# Minibinder mutations against a nuclear transport factor 2 family protein

Target, a nuclear transport factor 2 family protein from Betaproteobacteria: MTLHVIGRAAAIVFLTAAVTHCSRSDPERELRSAIAAMARAIEQREPTVFLDSVADDFSKESGTFGKHEVRRLLNGVHLRNEKISINAVVSEVRIEGERAHAKVRVVARGSSGLLPERGQSWNFDSVWRRESGGWKIFNADWE

Starting binder: PPLNYASLSPSEKKFAEFILQIARFLFGDLEEDETEEQLERLRRERRRRGDGDEQLNDLIEILEEAIEIRRAMRQ

Predicted starting complex, target first:
Amino acid sequence: MTLHVIGRAAAIVFLTAAVTHCSRSDPERELRSAIAAMARAIEQREPTVFLDSVADDFSKESGTFGKHEVRRLLNGVHLRNEKISINAVVSEVRIEGERAHAKVRVVARGSSGLLPERGQSWNFDSVWRRESGGWKIFNADWE
Amino acid sequence: PPLNYASLSPSEKKFAEFILQIARFLFGDLEEDETEEQLERLRRERRRRGDGDEQLNDLIEILEEAIEIRRAMRQ
Repeated sequence: MTLHVIGRAAAIVFLTAAVTHCSRSDPERELRSAIAAMARAIEQREPTVFLDSVADDFSKESGTFGKHEVRRLLNGVHLRNEKISINAVVSEVRIEGERAHAKVRVVARGSSGLLPERGQSWNFDSVWRRESGGWKIFNADWE
Repeated sequence: PPLNYASLSPSEKKFAEFILQIARFLFGDLEEDETEEQLERLRRERRRRGDGDEQLNDLIEILEEAIEIRRAMRQ
């Protein structure tokens, strides 16, 4: 490479590093943001956006409940409800390198037409893995 | 074959209970005969729309699974 090309490459690398400095320092903020985005995806009827944060190997250990079953549930929710509200409150985050645990209380409310609004809540204990596209949930337990 | 709830692992029981919570969210607190009437209404709609409506198929499957789980829990 000529001296001129080497100089431009160095400037690009330096600028990239400066831009990513703040975001690299806060994996917990990234995880909380991913969880919030998943809740908004349900409200906005964007199941593909929700599923992008679900790992392809997501399952209970038996393999009886995986990513395809999650898609089925989202489809049922969206068909049955004209208006959906999802409140997701993260009460605990533990970052362990490439893995994370998050406790999330989810309150879902839905309605259709003039019928009364329905509600349900869950407490999720979720396990996440950092992948090239961001944090992905690969396991969950709930109450 | 009928679902045997007593033989389910703890994880499988939690999944079954989650499905019941989803069904309650979707359809409300329905008695068994009301749930079966709702299922027949959805199946009639599927016959009218055709088998290609993936969301309707998925909703029907959720309700069918909930009915099976409720029946298994009575044993």

All structures and binding outcomes here were computed, and none was measured at the bench.

The site combined a target helix (R72 to R80), neighbouring strands (A108 to G110, R118 to F124, D141 to W142) and a loop bearing F65. Binder helix 1 laid mostly hydrophobic side chains between that helix and the strands, while binder helix 3 ran along the target helix. Each trial was compared with the baseline, the best design up to that point.

## 1. F18L and L26G

With F18L and L26G in helix 1, predicted affinity fell sharply. F18 had rested among target L73, W122, F124 and W142, and the smaller leucine no longer reached F124. Glycine at 26 kept a backbone hydrogen bond to target R80 but gave up leucine's packing against G76, V77 and R80. Both mutations removed hydrophobic bulk, and either could have been responsible.

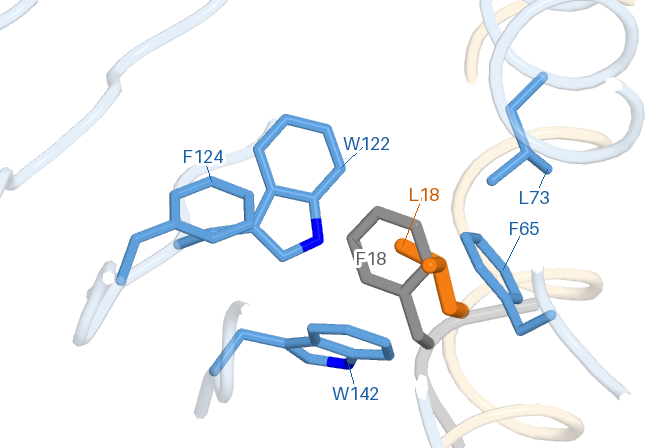
F18L beside target F65, L73, W122, F124 and W142, with the old side chain gray, the new one orange and target residues blue. The close-ups each come from a single predicted structure, whose polar contacts are dashed; the description keeps to bonds found in a majority of the models.

## 2. K14H and L56V

K14H in helix 1, combined with L56V in helix 3, came out far behind in the prediction. The variant could not be placed reliably on the target. K14 had formed a salt bridge with target D141, and L56 had touched target L79. Shorter, mostly neutral histidine probably replaced lysine poorly, though valine may also have contributed.

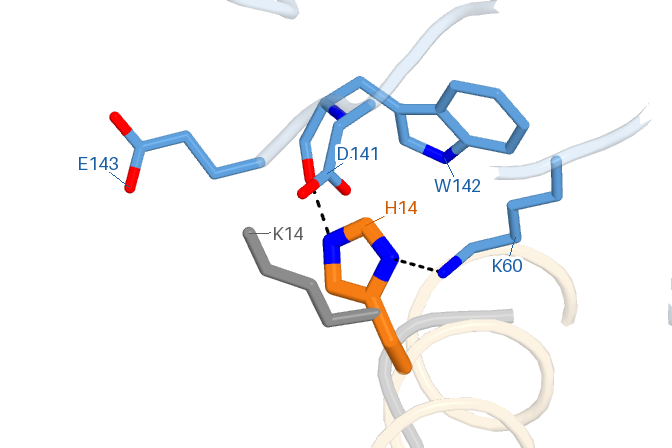
K14H with target K60, D141, W142 and E143.

## 3. R49M and L56A

The binder carrying R49M in helix 2 and L56A in helix 3 was predicted to bind worse. L56 had leaned against target L79, which R49 only grazed, and neither replacement held a lasting target contact. Reduced cover of this leucine was a plausible cause, although the mutations were not separated.

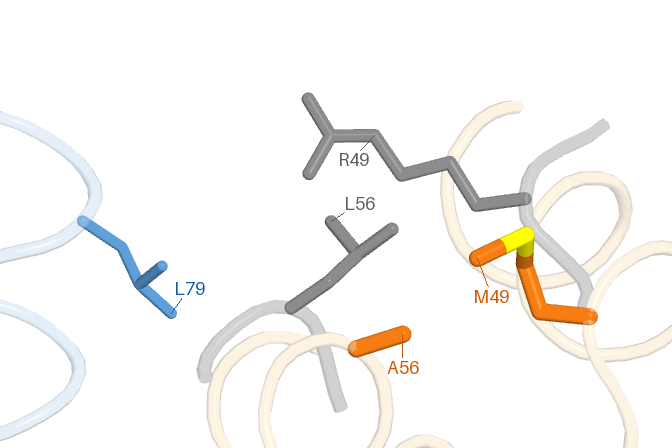
L56A and R49M near target L79.

## 4. F15I and Q55K

F15I in helix 1 and Q55K in helix 3 together came out ahead in the prediction, and both entered the baseline. I15 kept phenylalanine's contact with target F65 and also reached K60. K55 lay against target N75 and L79, as glutamine had. These modest changes did not show which mutation helped, or why.

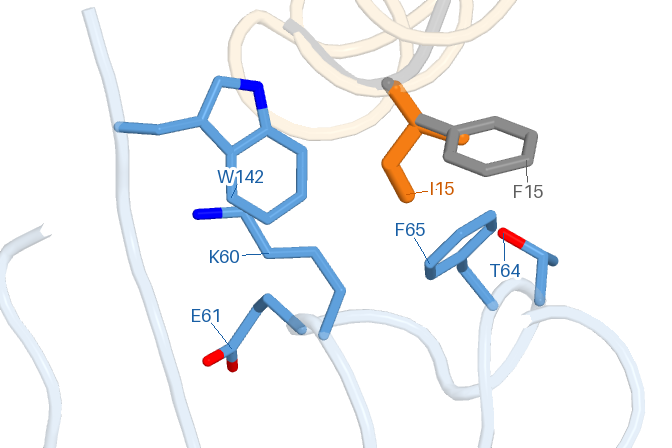
F15I with target K60, E61, T64, F65 and W142.

## 5. I22L

Predicted affinity fell with I22L in helix 1. Isoleucine had touched both target L73 and W122, whereas leucine retained only L73, and binder F25 lost contact with target V77. Since the two side chains are equal in size, shape probably mattered here.

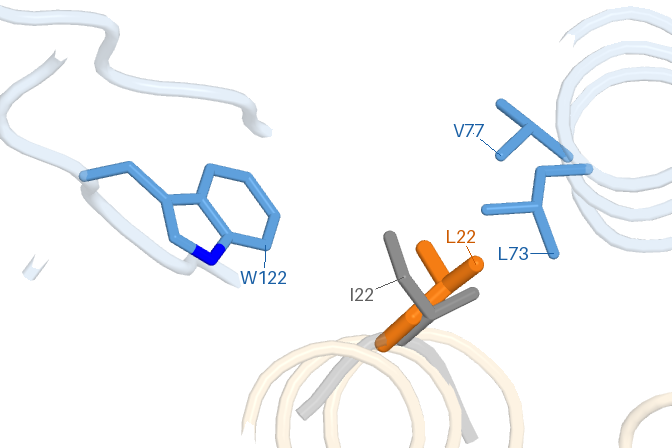
I22L with target L73, V77 and W122.

## 6. F25W

F25W in helix 1 was predicted to bind better and was carried forward. Phenylalanine had lain against target V77, A108 to G110 and R118 to Q120. Tryptophan covered much the same patch, apart from G110, and its side chain donated a hydrogen bond to the R118 backbone. A broad ring with an NH group seemed to suit this stretch, where small residues leave main chain accessible.

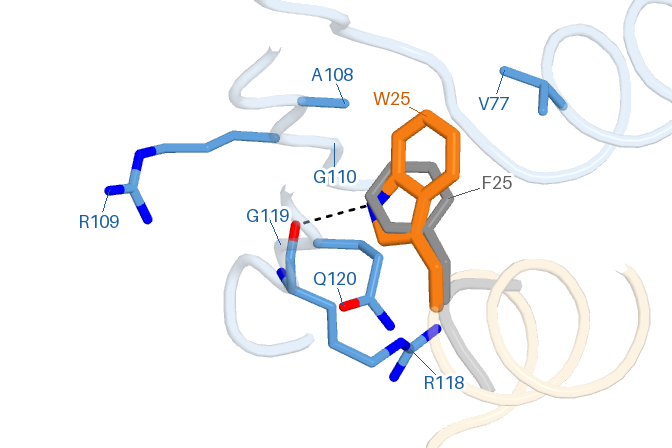
F25W with target V77, A108, R109, G110, R118, G119 and Q120.

## 7. I19M

I19M in helix 1 left predicted affinity about the same and was not kept. Isoleucine had made no persistent target contact, while the longer methionine reached target L73. Binder F18, I22 and I62 already touched that leucine, so further cover may have added little.

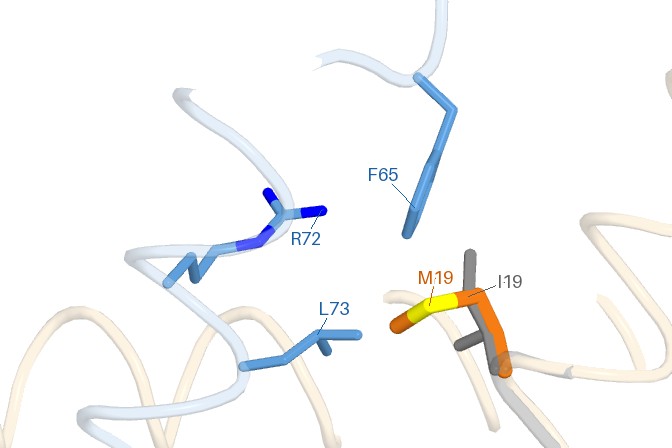
I19M with target F65, R72 and L73.

## 8. K14E and I62T

Pairing K14E in helix 1 with I62T in helix 3 put the design far behind in the prediction, with no dependable model of the complex. In the baseline's arrangement, glutamate would have faced the like charge of target D141. Threonine would have put a smaller, polar group where I62 met target R72 and L73. Either change could have disrupted the interface.

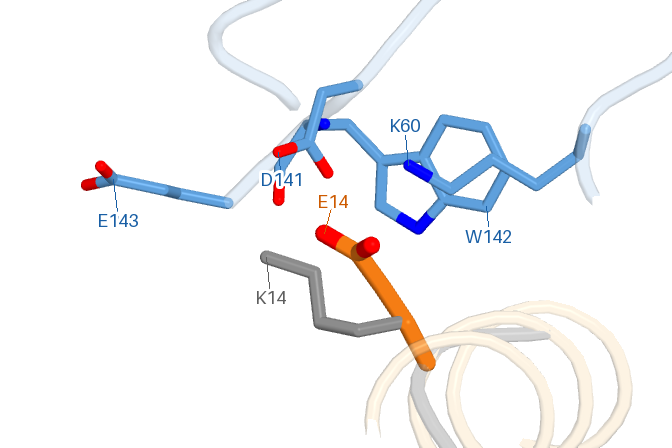
K14E, with the variant laid onto the earlier design's pose, beside target K60, D141, W142 and E143.

## 9. E65Q

Predicted binding was essentially unchanged by E65Q in helix 3, and the baseline stood. The salt bridge to target R72 gave way to a marginal contact. Binder E61 also paired with R72, which may have made the second acid dispensable.

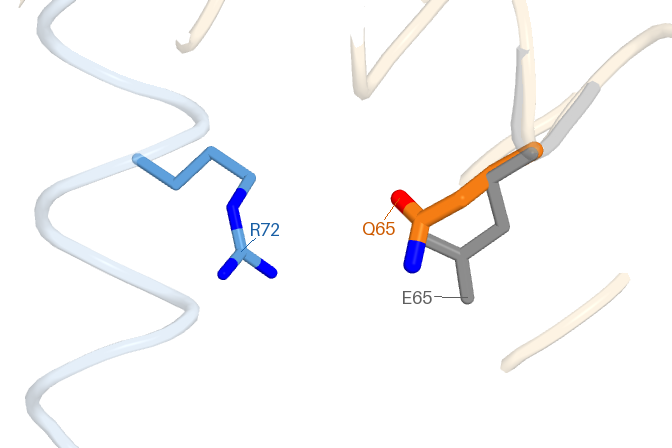
E65Q beside target R72.

## 10. K14Y

On its own, K14Y in helix 1 was predicted to bind worse. Tyrosine touched target D141 but lost lysine's salt bridge to it, along with the hydrogen bond to the W142 backbone. This pointed to a need for a long, positively charged side chain, in keeping with the histidine and glutamate variants.

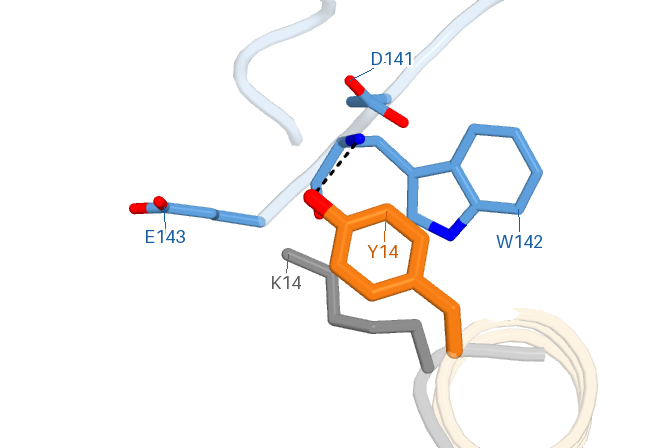
K14Y with target D141, W142 and E143.

## 11. W25F and Q38E

Predicted affinity dropped when W25F in helix 1 was joined by Q38E in helix 2. E38 turned a glancing contact with target R80 into a salt bridge, while F25 lacked tryptophan's side-chain hydrogen bond to the target R118 backbone. Given trial 6, the reversion was the likelier cause, and the new charge pair did not make up for it.

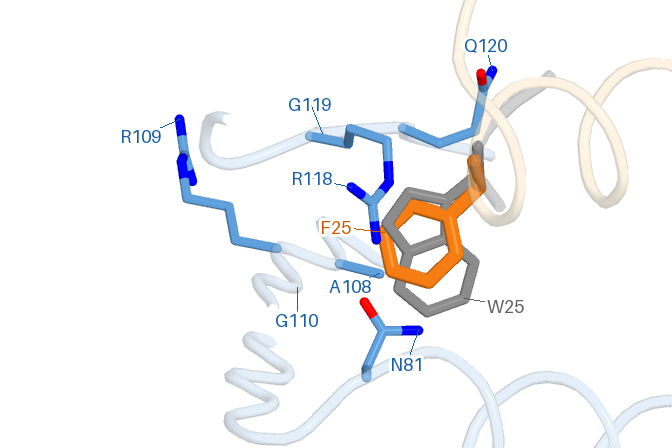
W25F with target N81, A108, R109, G110, R118, G119 and Q120.

## 12. L26I

L26I in helix 1 came out behind in the prediction. Isoleucine still touched target V77 and R80 and added G76, but the backbone hydrogen bonds from position 26 to R80 and R118 disappeared. So did the bond from binder W25 to target R118. Branching close to the main chain may have shifted this end of the helix.

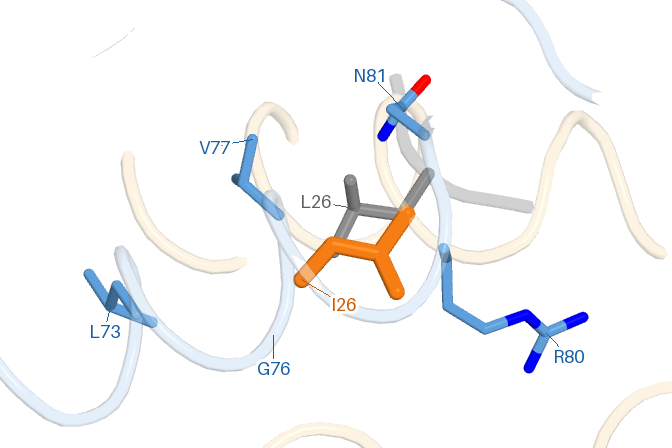
L26I with target L73, G76, V77, R80 and N81.

## 13. I22F and W25F

I22F and W25F, both in helix 1, finished about level with the baseline in the prediction and were not adopted. F22 kept target L73 and W122 and added V77, while F25 lost V77 and the hydrogen bond to R118. The larger residue at 22 may have offset the smaller ring at 25, but I22F was never tried alone.

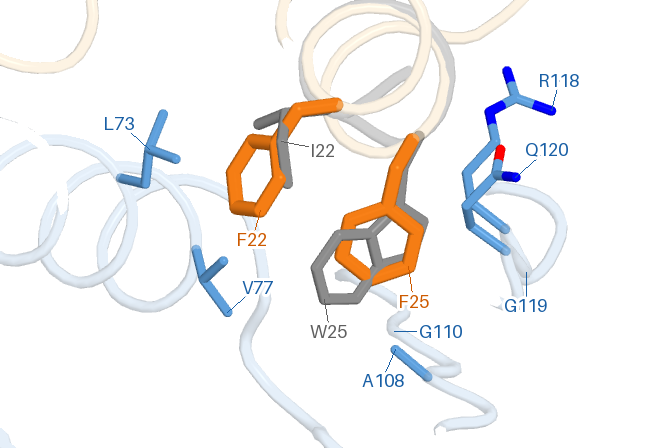
W25F and I22F with target L73, V77, A108, G110, R118, G119 and Q120.

## 14. W25V

Predicted affinity fell steeply with W25V in helix 1, and no trustworthy bound arrangement emerged. Valine was presumably too short to span the target surface from V77 to Q120 that either aromatic residue had covered. As a lone mutation, it marked position 25 as a likely anchor.

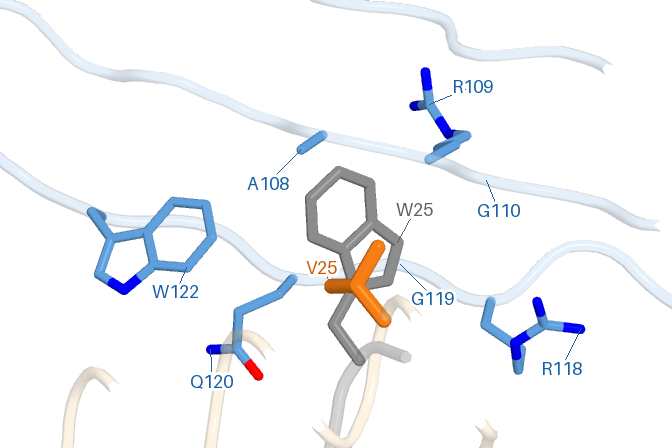
W25V with target A108, R109, G110, R118, G119, Q120 and W122.

## 15. A23V

A23V in helix 1 made no appreciable difference to predicted binding and was left out. Neither alanine nor valine stayed in contact with the target, so the added bulk apparently had nothing there to engage.

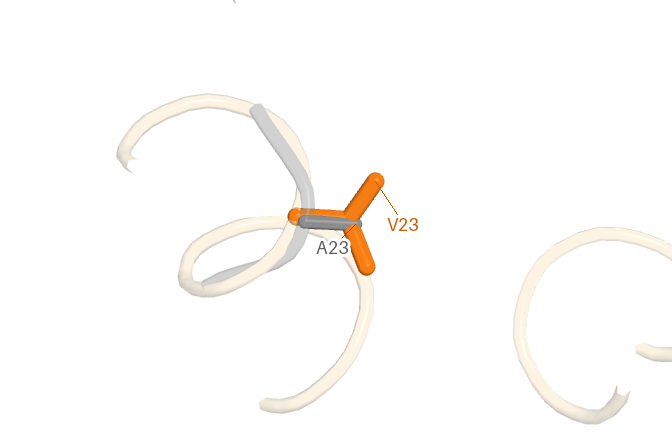
A23V, with no target residue close enough to be drawn.

## 16. S11N

With S11N in helix 1, predicted affinity held roughly steady, and the baseline stayed. Serine had no regular target partner, and asparagine merely brushed target K60 and E61, probably too lightly to matter.

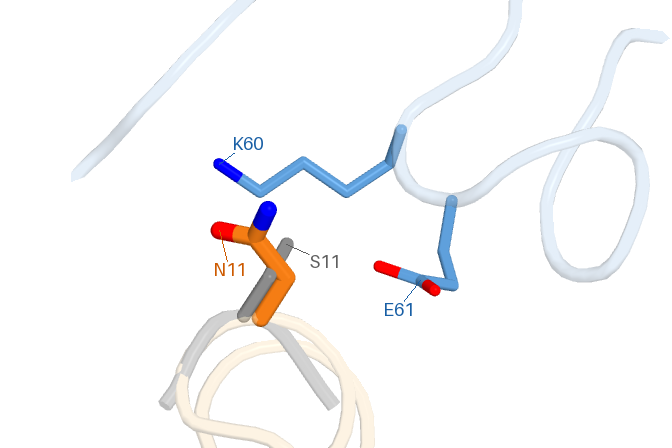
S11N near target K60 and E61.

## 17. I19M and Q21D

The combination of I19M and Q21D in helix 1 was predicted to bind about as well as the baseline and was not retained. M19 again reached target L73. Aspartate preserved glutamine's packing and hydrogen bonds with target Q120 and W122, suggesting that a shorter polar side chain could serve.

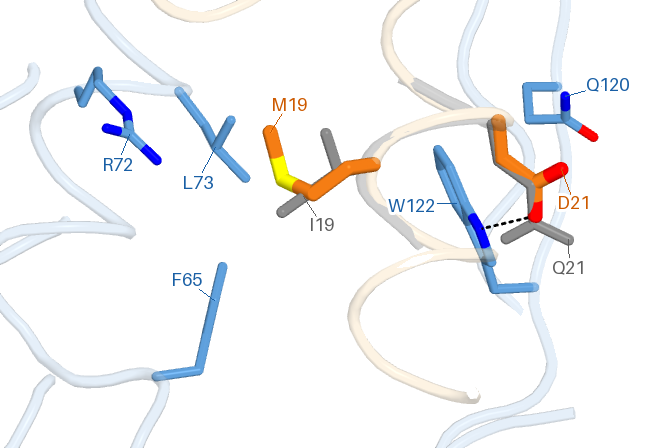
Q21D and I19M with target F65, R72, L73, Q120 and W122.

## The final design

The best design came from trial 6 and carried F15I, Q55K and F25W. It was predicted to bind far better than the starting binder, with a confidently modelled interface.

Final binder: PPLNYASLSPSEKKIAEFILQIARWLFGDLEEDETEEQLERLRRERRRRGDGDEKLNDLIEILEEAIEIRRAMRQ

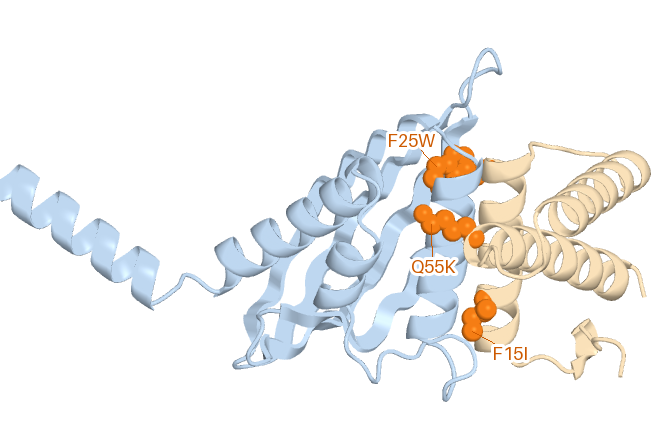
The final complex, with the target pale blue, the binder pale orange and side chains that differ from the start as orange spheres.

## What the target wanted from a binder

The predictions favored a large aromatic at binder position 25, ideally tryptophan, to cover the target strands and bond to the R118 backbone. They also favored lysine at 14, opposite target D141 and W142, and leucine at 26, against V77 and R80. Position 22 appeared to need a hydrophobic side chain reaching both target L73 and W122, as isoleucine and phenylalanine did.

Evidence from paired mutations more tentatively supported F18 in the target's aromatic cluster, L56 against target L79 and I62 against R72 and L73. I15 and K55 helped as a pair.

The changes to avoid, by these predictions, were a small residue at 25, loss of the positive charge at 14, leucine at 22 and isoleucine at 26. Positions 11, 19, 21, 23 and 65 tolerated the substitutions tried, with no predicted gain.